Side-chain replacements in a nanobody against a putative Se/S carrier protein

The target is the putative Se/S carrier protein-like domain-containing protein from Eubacteriales.

Target sequence, possibly a single domain: MQDREYIATFNSTHHALTFERAAKNCNLKIIIMPVPRSIKASCGLAIKFSEDALDDIKSLINEKNLNYSGLYKIEDSNGKKDYIKMLQI

Starting nanobody binder, numbered sequentially along its chain: EVQLVESGGGLVQPGGSLTLSCAASGSTDGIYSMAWYRQAPGKKRELVAGIEDSGIAYYMDSVKGRFTISRDNAKNSVYLQMNSLRAEDTAVYYCAALQIYEDEVIRYWGQGTLVTVSS

A model of the two together, with the target as the first chain:
Amino acid sequence: MQDREYIATFNSTHHALTFERAAKNCNLKIIIMPVPRSIKASCGLAIKFSEDALDDIKSLINEKNLNYSGLYKIEDSNGKKDYIKMLQI
Amino acid sequence: EVQLVESGGGLVQPGGSLTLSCAASGSTDGIYSMAWYRQAPGKKRELVAGIEDSGIAYYMDSVKGRFTISRDNAKNSVYLQMNSLRAEDTAVYYCAALQIYEDEVIRYWGQGTLVTVSS
């Protein structure tokens, strides 16, 4: 089974922190991290989570009308990470 | 490490005002954001207001127009001016800081300061 990871990106720190709190309140495993430079040149926050949480994250976004700017699938080959933007959920 | 110390909590009547202070000390380089959270009895901790290193401030809807967050970079301190206080604002208020170090975000919390709004 593939251990795939995803990240959500945000237009503001407020949106990132709101998203994080909502996910933690539902006991979803997430990691707040700096946004990868390959996605944005500027500083910002992102939230990483695994495949196990993907459906629950999608449901939570809809239930709480959470703001995010993008969702990316992480593909890792030989230590190089590629971020592939997902279609609108 | 970063240590956060809050002060300024207390008992105040509805319509009154308080100023909360939070001083950061220790290895404070790389602090990206500082914020105030609050937790009322039986409720989950919620974001109240925050301020980024750039000076951009943000607020939860119920406090907009009543609360103002500000920062004094020379003192590594943030302040929350709370005006027009209501009973619903009663909570333990916590200072929080996000530090970006290398590829990680590190979060720090203060001990909390109690604000009671009661007649």

All the structures and binding outcomes here come from computation, and none has been measured.

1. What does Y58T do to the binder's recognition of the target? Result: Predicted recognition looks essentially the same. In the binder's CDR2, Tyr58 rests against Thr13 and His14 on a target helix. The smaller threonine loses Thr13 but stays against His14 and forms a hydrogen bond with it, which may offset the loss. The starting design remains the running best.

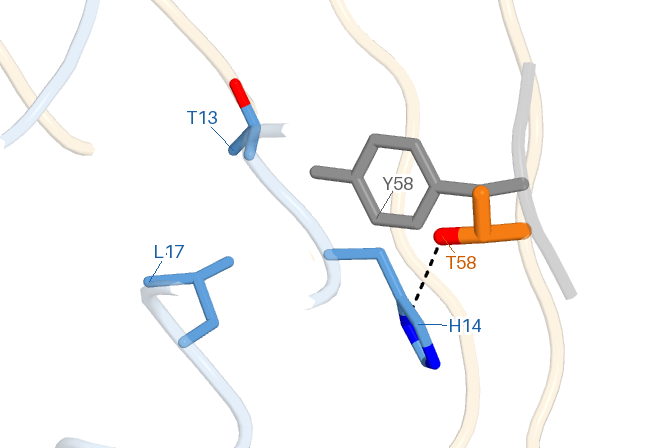
Y58T beside target Thr13, His14 and Leu17, with the old side chain in gray, the new in orange and target residues in blue. Dashes in these pictures mark polar contacts in a single prediction; a bond that most other predictions lack is treated as absent in the text.

2. So if we introduce S33T, E52Y and E104Y, does binding go down? Result: Yes, it is predicted to drop. In the running best, binder Glu52 hydrogen-bonds to target Thr13, while binder Ser33 and Glu104 only graze target Thr13 and Pro34, respectively. The variant cannot be placed reliably, so its contacts are unknown. A bulky tyrosine may fit poorly at 52, but the replacements cannot be judged separately, and none is kept.

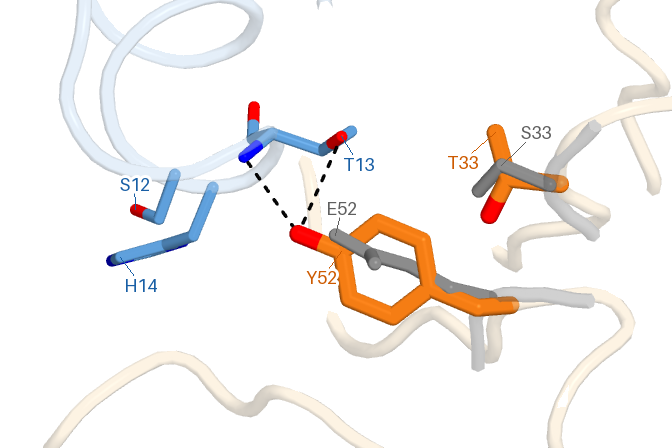
E52Y and S33T near target Ser12, Thr13 and His14.

3. Does binding rise after E52Q, Y58T and V105F? Result: No, predicted binding falls steeply. Before the change, binder Glu52 bonds to target Thr13, and Val105 in CDR3 nestles against the target strand at Ile32, Met33 and Pro34. Afterwards, no trustworthy arrangement emerges. Since Y58T alone makes little difference, suspicion falls on the lost charge at 52 or the large ring at 105. The starting design stands.

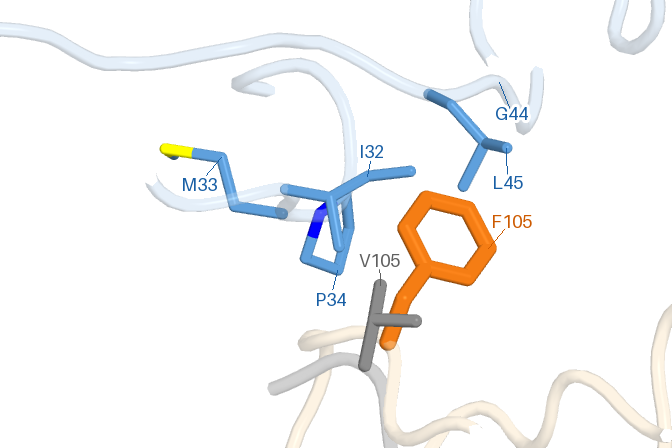
V105F with target Ile32, Met33, Pro34, Gly44 and Leu45, the variant superimposed on the earlier design's pose.

4. Assuming the V105Q variant were built, would it beat the running best? Result: Probably not; it is expected to fall far short. Binder Val105 lies along target Ile32, Met33 and Pro34, whereas the glutamine variant has no dependable position on the target. This replacement comes alone, so the loss belongs to position 105. A longer, polar side chain presumably suits that nonpolar patch poorly, and valine stays.

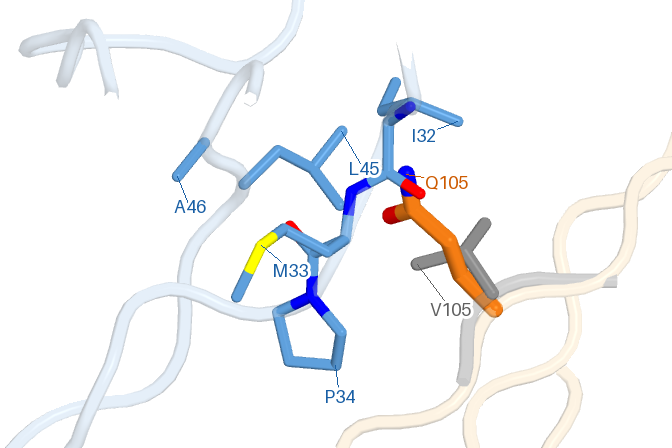
V105Q overlaid on the earlier design's pose, with target Ile32, Met33, Pro34, Leu45 and Ala46.

5. How do Y32F and R107N affect recognition? Result: Modelled recognition suffers. Binder Tyr32, in CDR1, hydrogen-bonds to target Thr13 and also meets target Cys43 and Leu45. Binder Arg107, in CDR3, forms a salt bridge with target Glu20, though close to the like charge of target Lys24. Phenylalanine lacks the hydroxyl and asparagine the charge, so either could matter, but the new geometry is too uncertain to read. Neither is kept.

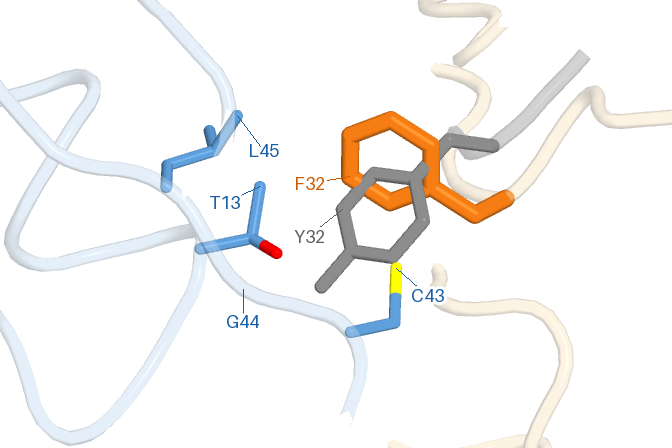
Y32F among target Thr13, Cys43, Gly44 and Leu45.

6. If we introduce S33V, does binding go down? Result: No, predicted binding goes up by a wide margin. Ser33 in the binder's CDR1 scarcely reaches target Thr13, while valine sits snugly against it. Better nonpolar contact, perhaps with the threonine's methyl group, is a likely reason. The gain comes even though binder Tyr32 loses its hydrogen bond to that threonine. This variant becomes the running best.

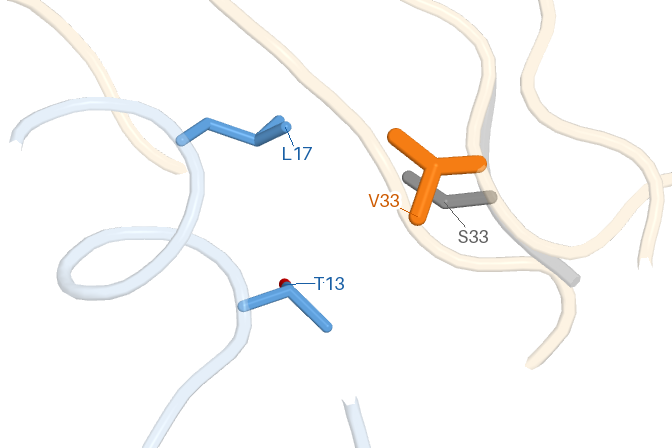
S33V next to target Thr13 and Leu17.

7. Can we expect binding to rise after Y32W and I100L? Result: No, computed binding falls. Binder Tyr32 contacts target Thr13, Cys43 and Leu45; tryptophan keeps Leu45 and picks up Gly44 but gives up the others. In CDR3, Leu100 leans on target Pro34, where Ile100 only brushes Pro34 and Cys43. The larger ring's shifted contacts may be the cost, although the leucine could share the blame. Both are set aside.

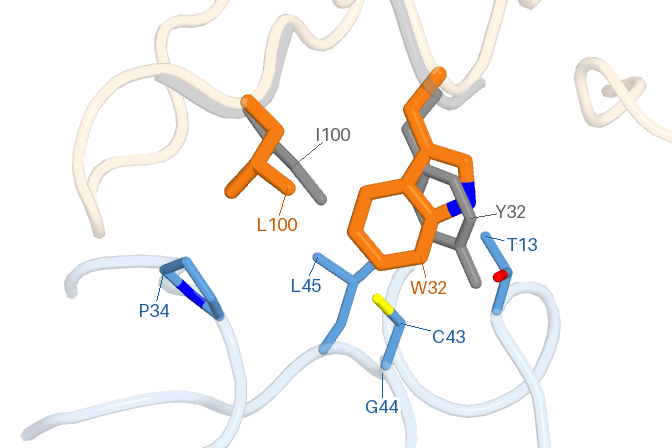
Y32W and I100L with target Thr13, Pro34, Cys43, Gly44 and Leu45.

8. Would a Y101L variant, once built, outdo the running best? Result: Probably not; they are predicted to be even. Although position 101 lies in the binder's CDR3, neither tyrosine nor leucine holds a lasting contact with the target, which probably explains the tolerance. Tyr101 is retained.

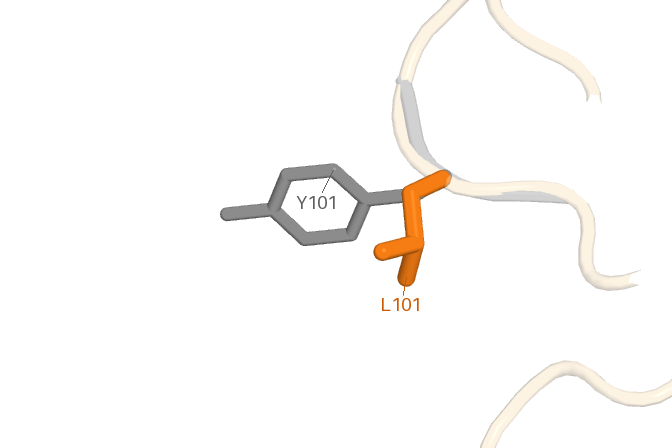
Y101L, with no target residue near enough to be drawn.

9. What effect do E52D, Y59F and R107N have on recognition? Result: Predicted recognition suffers badly. The replacements shorten binder Glu52, which bonds to target Thr13, and remove the charge that pairs binder Arg107 with target Glu20. Binder Tyr59 has only a glancing contact with target His14 to lose. The new contacts cannot be established. R107N has now appeared in two losing variants, which is suggestive but does not isolate it. The S33V design remains the running best.

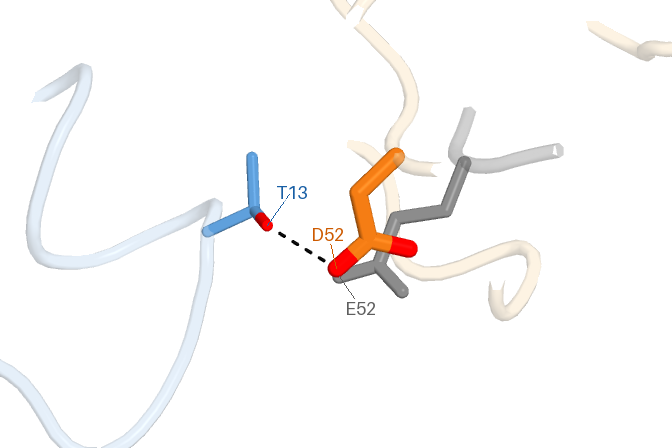
E52D beside target Thr13.

10. So with E52D, Y58F and E104V, does binding go down? Result: No, it is modelled to go up. Binder Asp52 gives up the glutamate's hydrogen bond and hardly reaches target Thr13. Binder Phe58 covers target Thr13, His14 and Leu17, as the tyrosine does in the running best, and position 104 still just skims target Pro34. Elsewhere, binder Val33 gains target Leu17 and binder Tyr32 loses target Cys43. A more hydrophobic fit around the helix may be responsible. All three replacements are carried forward.

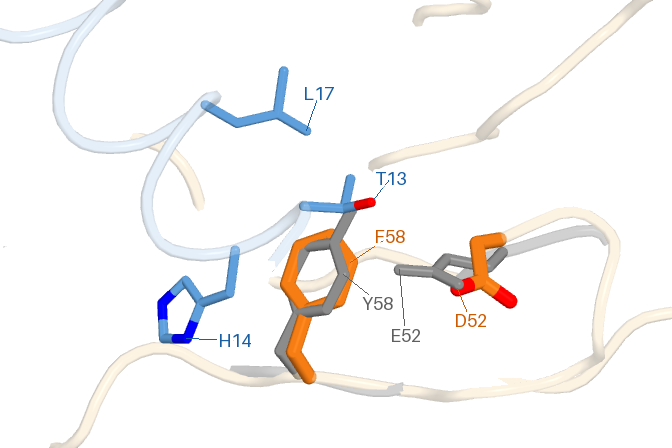
Y58F and E52D facing target Thr13, His14 and Leu17.

11. Does binding rise after D52E, S54G and V104G? Result: No, the prediction stays flat. Binder Glu52 regains its hydrogen bond to target Thr13, position 54 in CDR2 has no stable contact either way, and position 104 remains at the fringe of target Pro34. The bond may be worth little, or the flexibility of the glycines may cancel its benefit. The running best is unchanged.

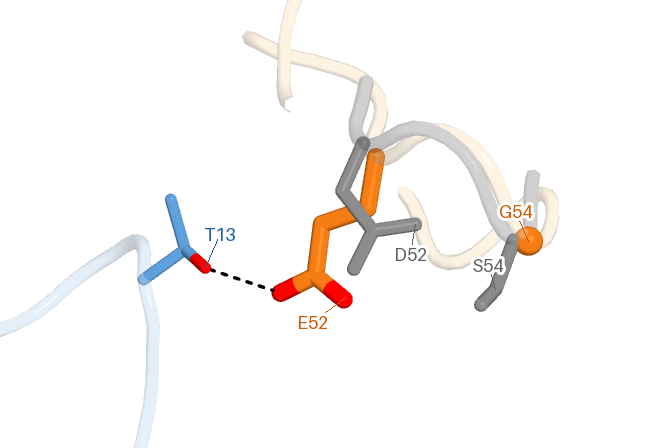
D52E and S54G shown with target Thr13.

12. If a variant with F58Y and D103F were built, would it beat the running best? Result: Probably not; it is predicted to fall short. Either ring at binder position 58 meets target Thr13, His14 and Leu17, and either residue at 103 in CDR3 only grazes target Pro34. However, binder Val33 loses target Leu17 as binder Tyr32 regains target Cys43, reversing the shift in variant 10. This hints that the hydroxyl at 58 alters the seating, though D103F may contribute. Neither is adopted.

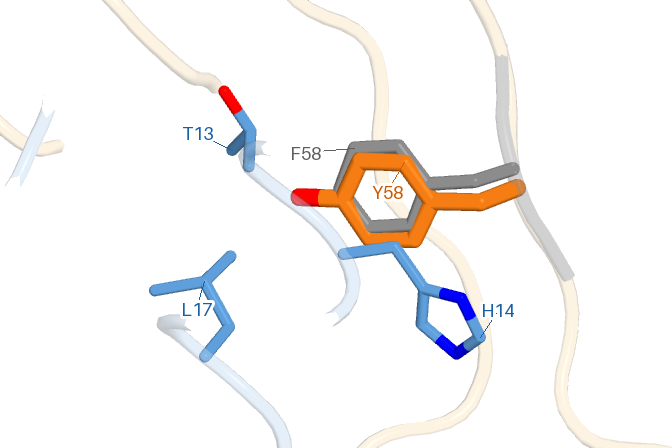
F58Y against target Thr13, His14 and Leu17.

13. How does V104E change recognition of the target? Result: Computed recognition is about the same. Valine and glutamate alike make only faint contact with target Pro34, so this binder position seems indifferent to the charge. By inference, E104V is an unlikely source of the gain in variant 10. Val104 stays.

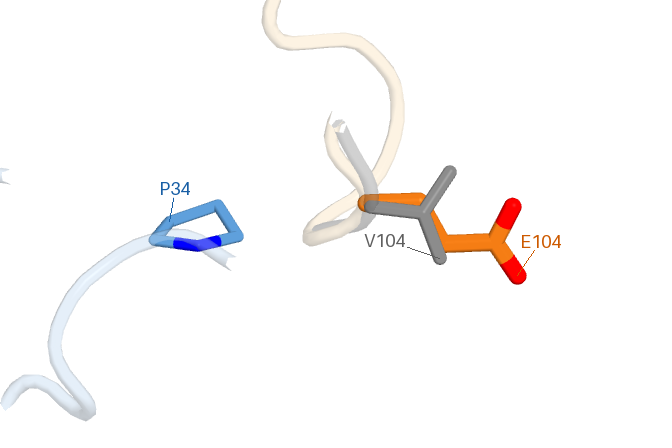
V104E near target Pro34.

14. If we introduce I100E, does binding go down? Result: Yes, predicted binding drops sharply. In the running best, binder Ile100 now rests on target Pro34. Glutamate does too, but binder Val33 loses touch with target Leu17. That modest change hardly explains so large a loss; more plausibly, it is costly to strip water from a charged group in a nonpolar setting. Ile100 is retained.

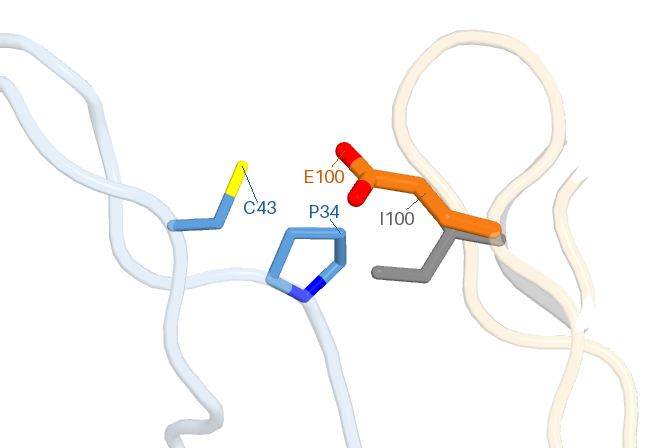
I100E beside target Pro34 and Cys43.

15. Would binding rise after V105W and R107H? Result: No, it is predicted to fall a long way. The running best sets Val105 against target Ile32, Met33 and Pro34 and pairs Arg107 with target Glu20, while the variant finds no convincing placement. Given the earlier results at 105, an oversized tryptophan is the likelier cause, though it is not tested alone. The variant is dropped.

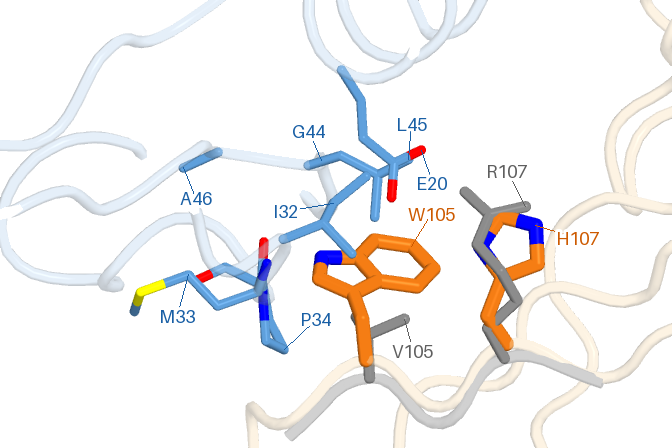
V105W and R107H superimposed on the earlier design's pose, with target residues including Glu20, Ile32, Met33 and Pro34.

16. Assuming a variant with D52E and R107H were built, would it beat the running best? Result: Most likely, yes; its predicted binding is better. Binder Glu52 restores the hydrogen bond to target Thr13 that aspartate lacks. Binder His107 trades the salt bridge with target Glu20 for a hydrogen bond and avoids the like-charge encounter with target Lys24. Binder Tyr32 also gains a hydrogen bond to the backbone of target Gly44. Any of these could help, and the two replacements enter the running best together.

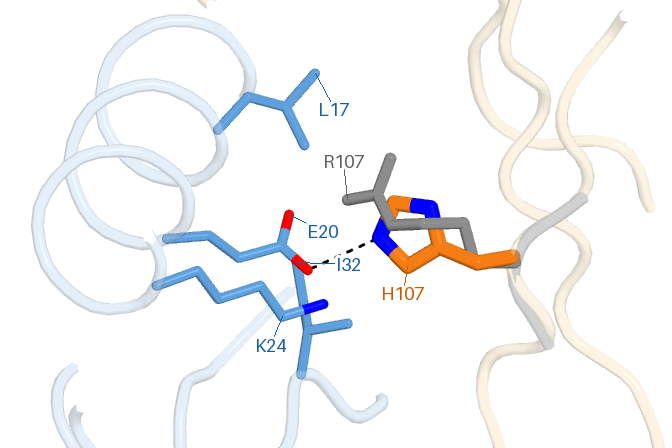
R107H with target Leu17, Glu20, Lys24 and Ile32.

17. What do G30R, V104E and H107R do to recognition? Result: Predicted recognition looks essentially unchanged. Binder position 30, in CDR1, holds no regular contact before or after, and 104 still only brushes target Pro34. Binder Arg107 recovers its salt bridge with target Glu20, along with its closeness to target Lys24. Binder Tyr32 moves its hydrogen bond from target Gly44 to Thr13 and settles against Thr13 and Cys43. These trades may balance, which cautions against crediting histidine alone for the previous gain. The running best stands.

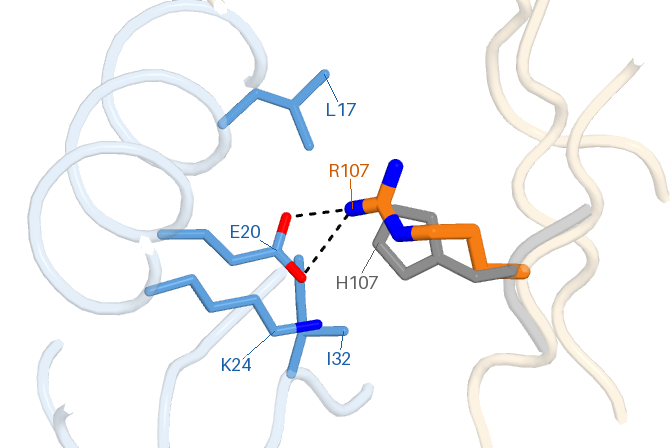
H107R among target Leu17, Glu20, Lys24 and Ile32.

The best design overall is variant 16, which differs from the start by S33V, Y58F, E104V and R107H. Its predicted binding is far better than the starting design's, and its interface is modelled with confidence.

Final sequence: EVQLVESGGGLVQPGGSLTLSCAASGSTDGIYVMAWYRQAPGKKRELVAGIEDSGIAFYMDSVKGRFTISRDNAKNSVYLQMNSLRAEDTAVYYCAALQIYEDVVIHYWGQGTLVTVSS

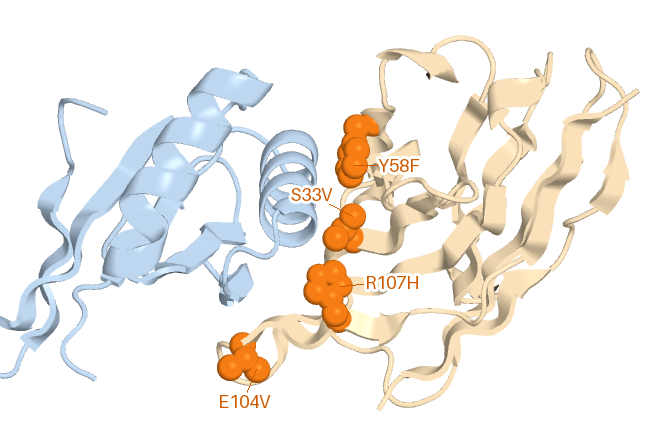
The whole final complex, with the target in pale blue, the binder in pale orange and the side chains that differ from the start as orange spheres.

What, then, does this target want from a binder? On the target helix bearing Thr13, His14 and Leu17, the predictions favor nonpolar cover. Valine at binder position 33 has the clearest support, while phenylalanine at 58 appears preferable to tyrosine, though that exchange is never tested alone. Binder Glu52 adds a hydrogen bond, but aspartate is tolerated. Binder Leu47 and Leu98 also meet target Leu17, and framework Lys44 and Arg45 bond to target Asn25, although no variant probes these positions.

Along the target strand from Ile32 to Pro34, the predictions favor a compact valine at binder position 105 and a nonpolar residue such as isoleucine at 100. They also favor keeping binder Tyr32 beside target Gly44 and Leu45, and giving target Glu20 a partner at binder position 107, either histidine or arginine.

The predictions argue most directly against glutamate at binder position 100 and glutamine at 105. Aromatic rings at 105, other rings at 32, tyrosine or glutamine at 52 and asparagine at 107 also look unpromising, but are seen only in combinations. Binder positions 101 and 104, with little or no target contact, appear to leave room for choice.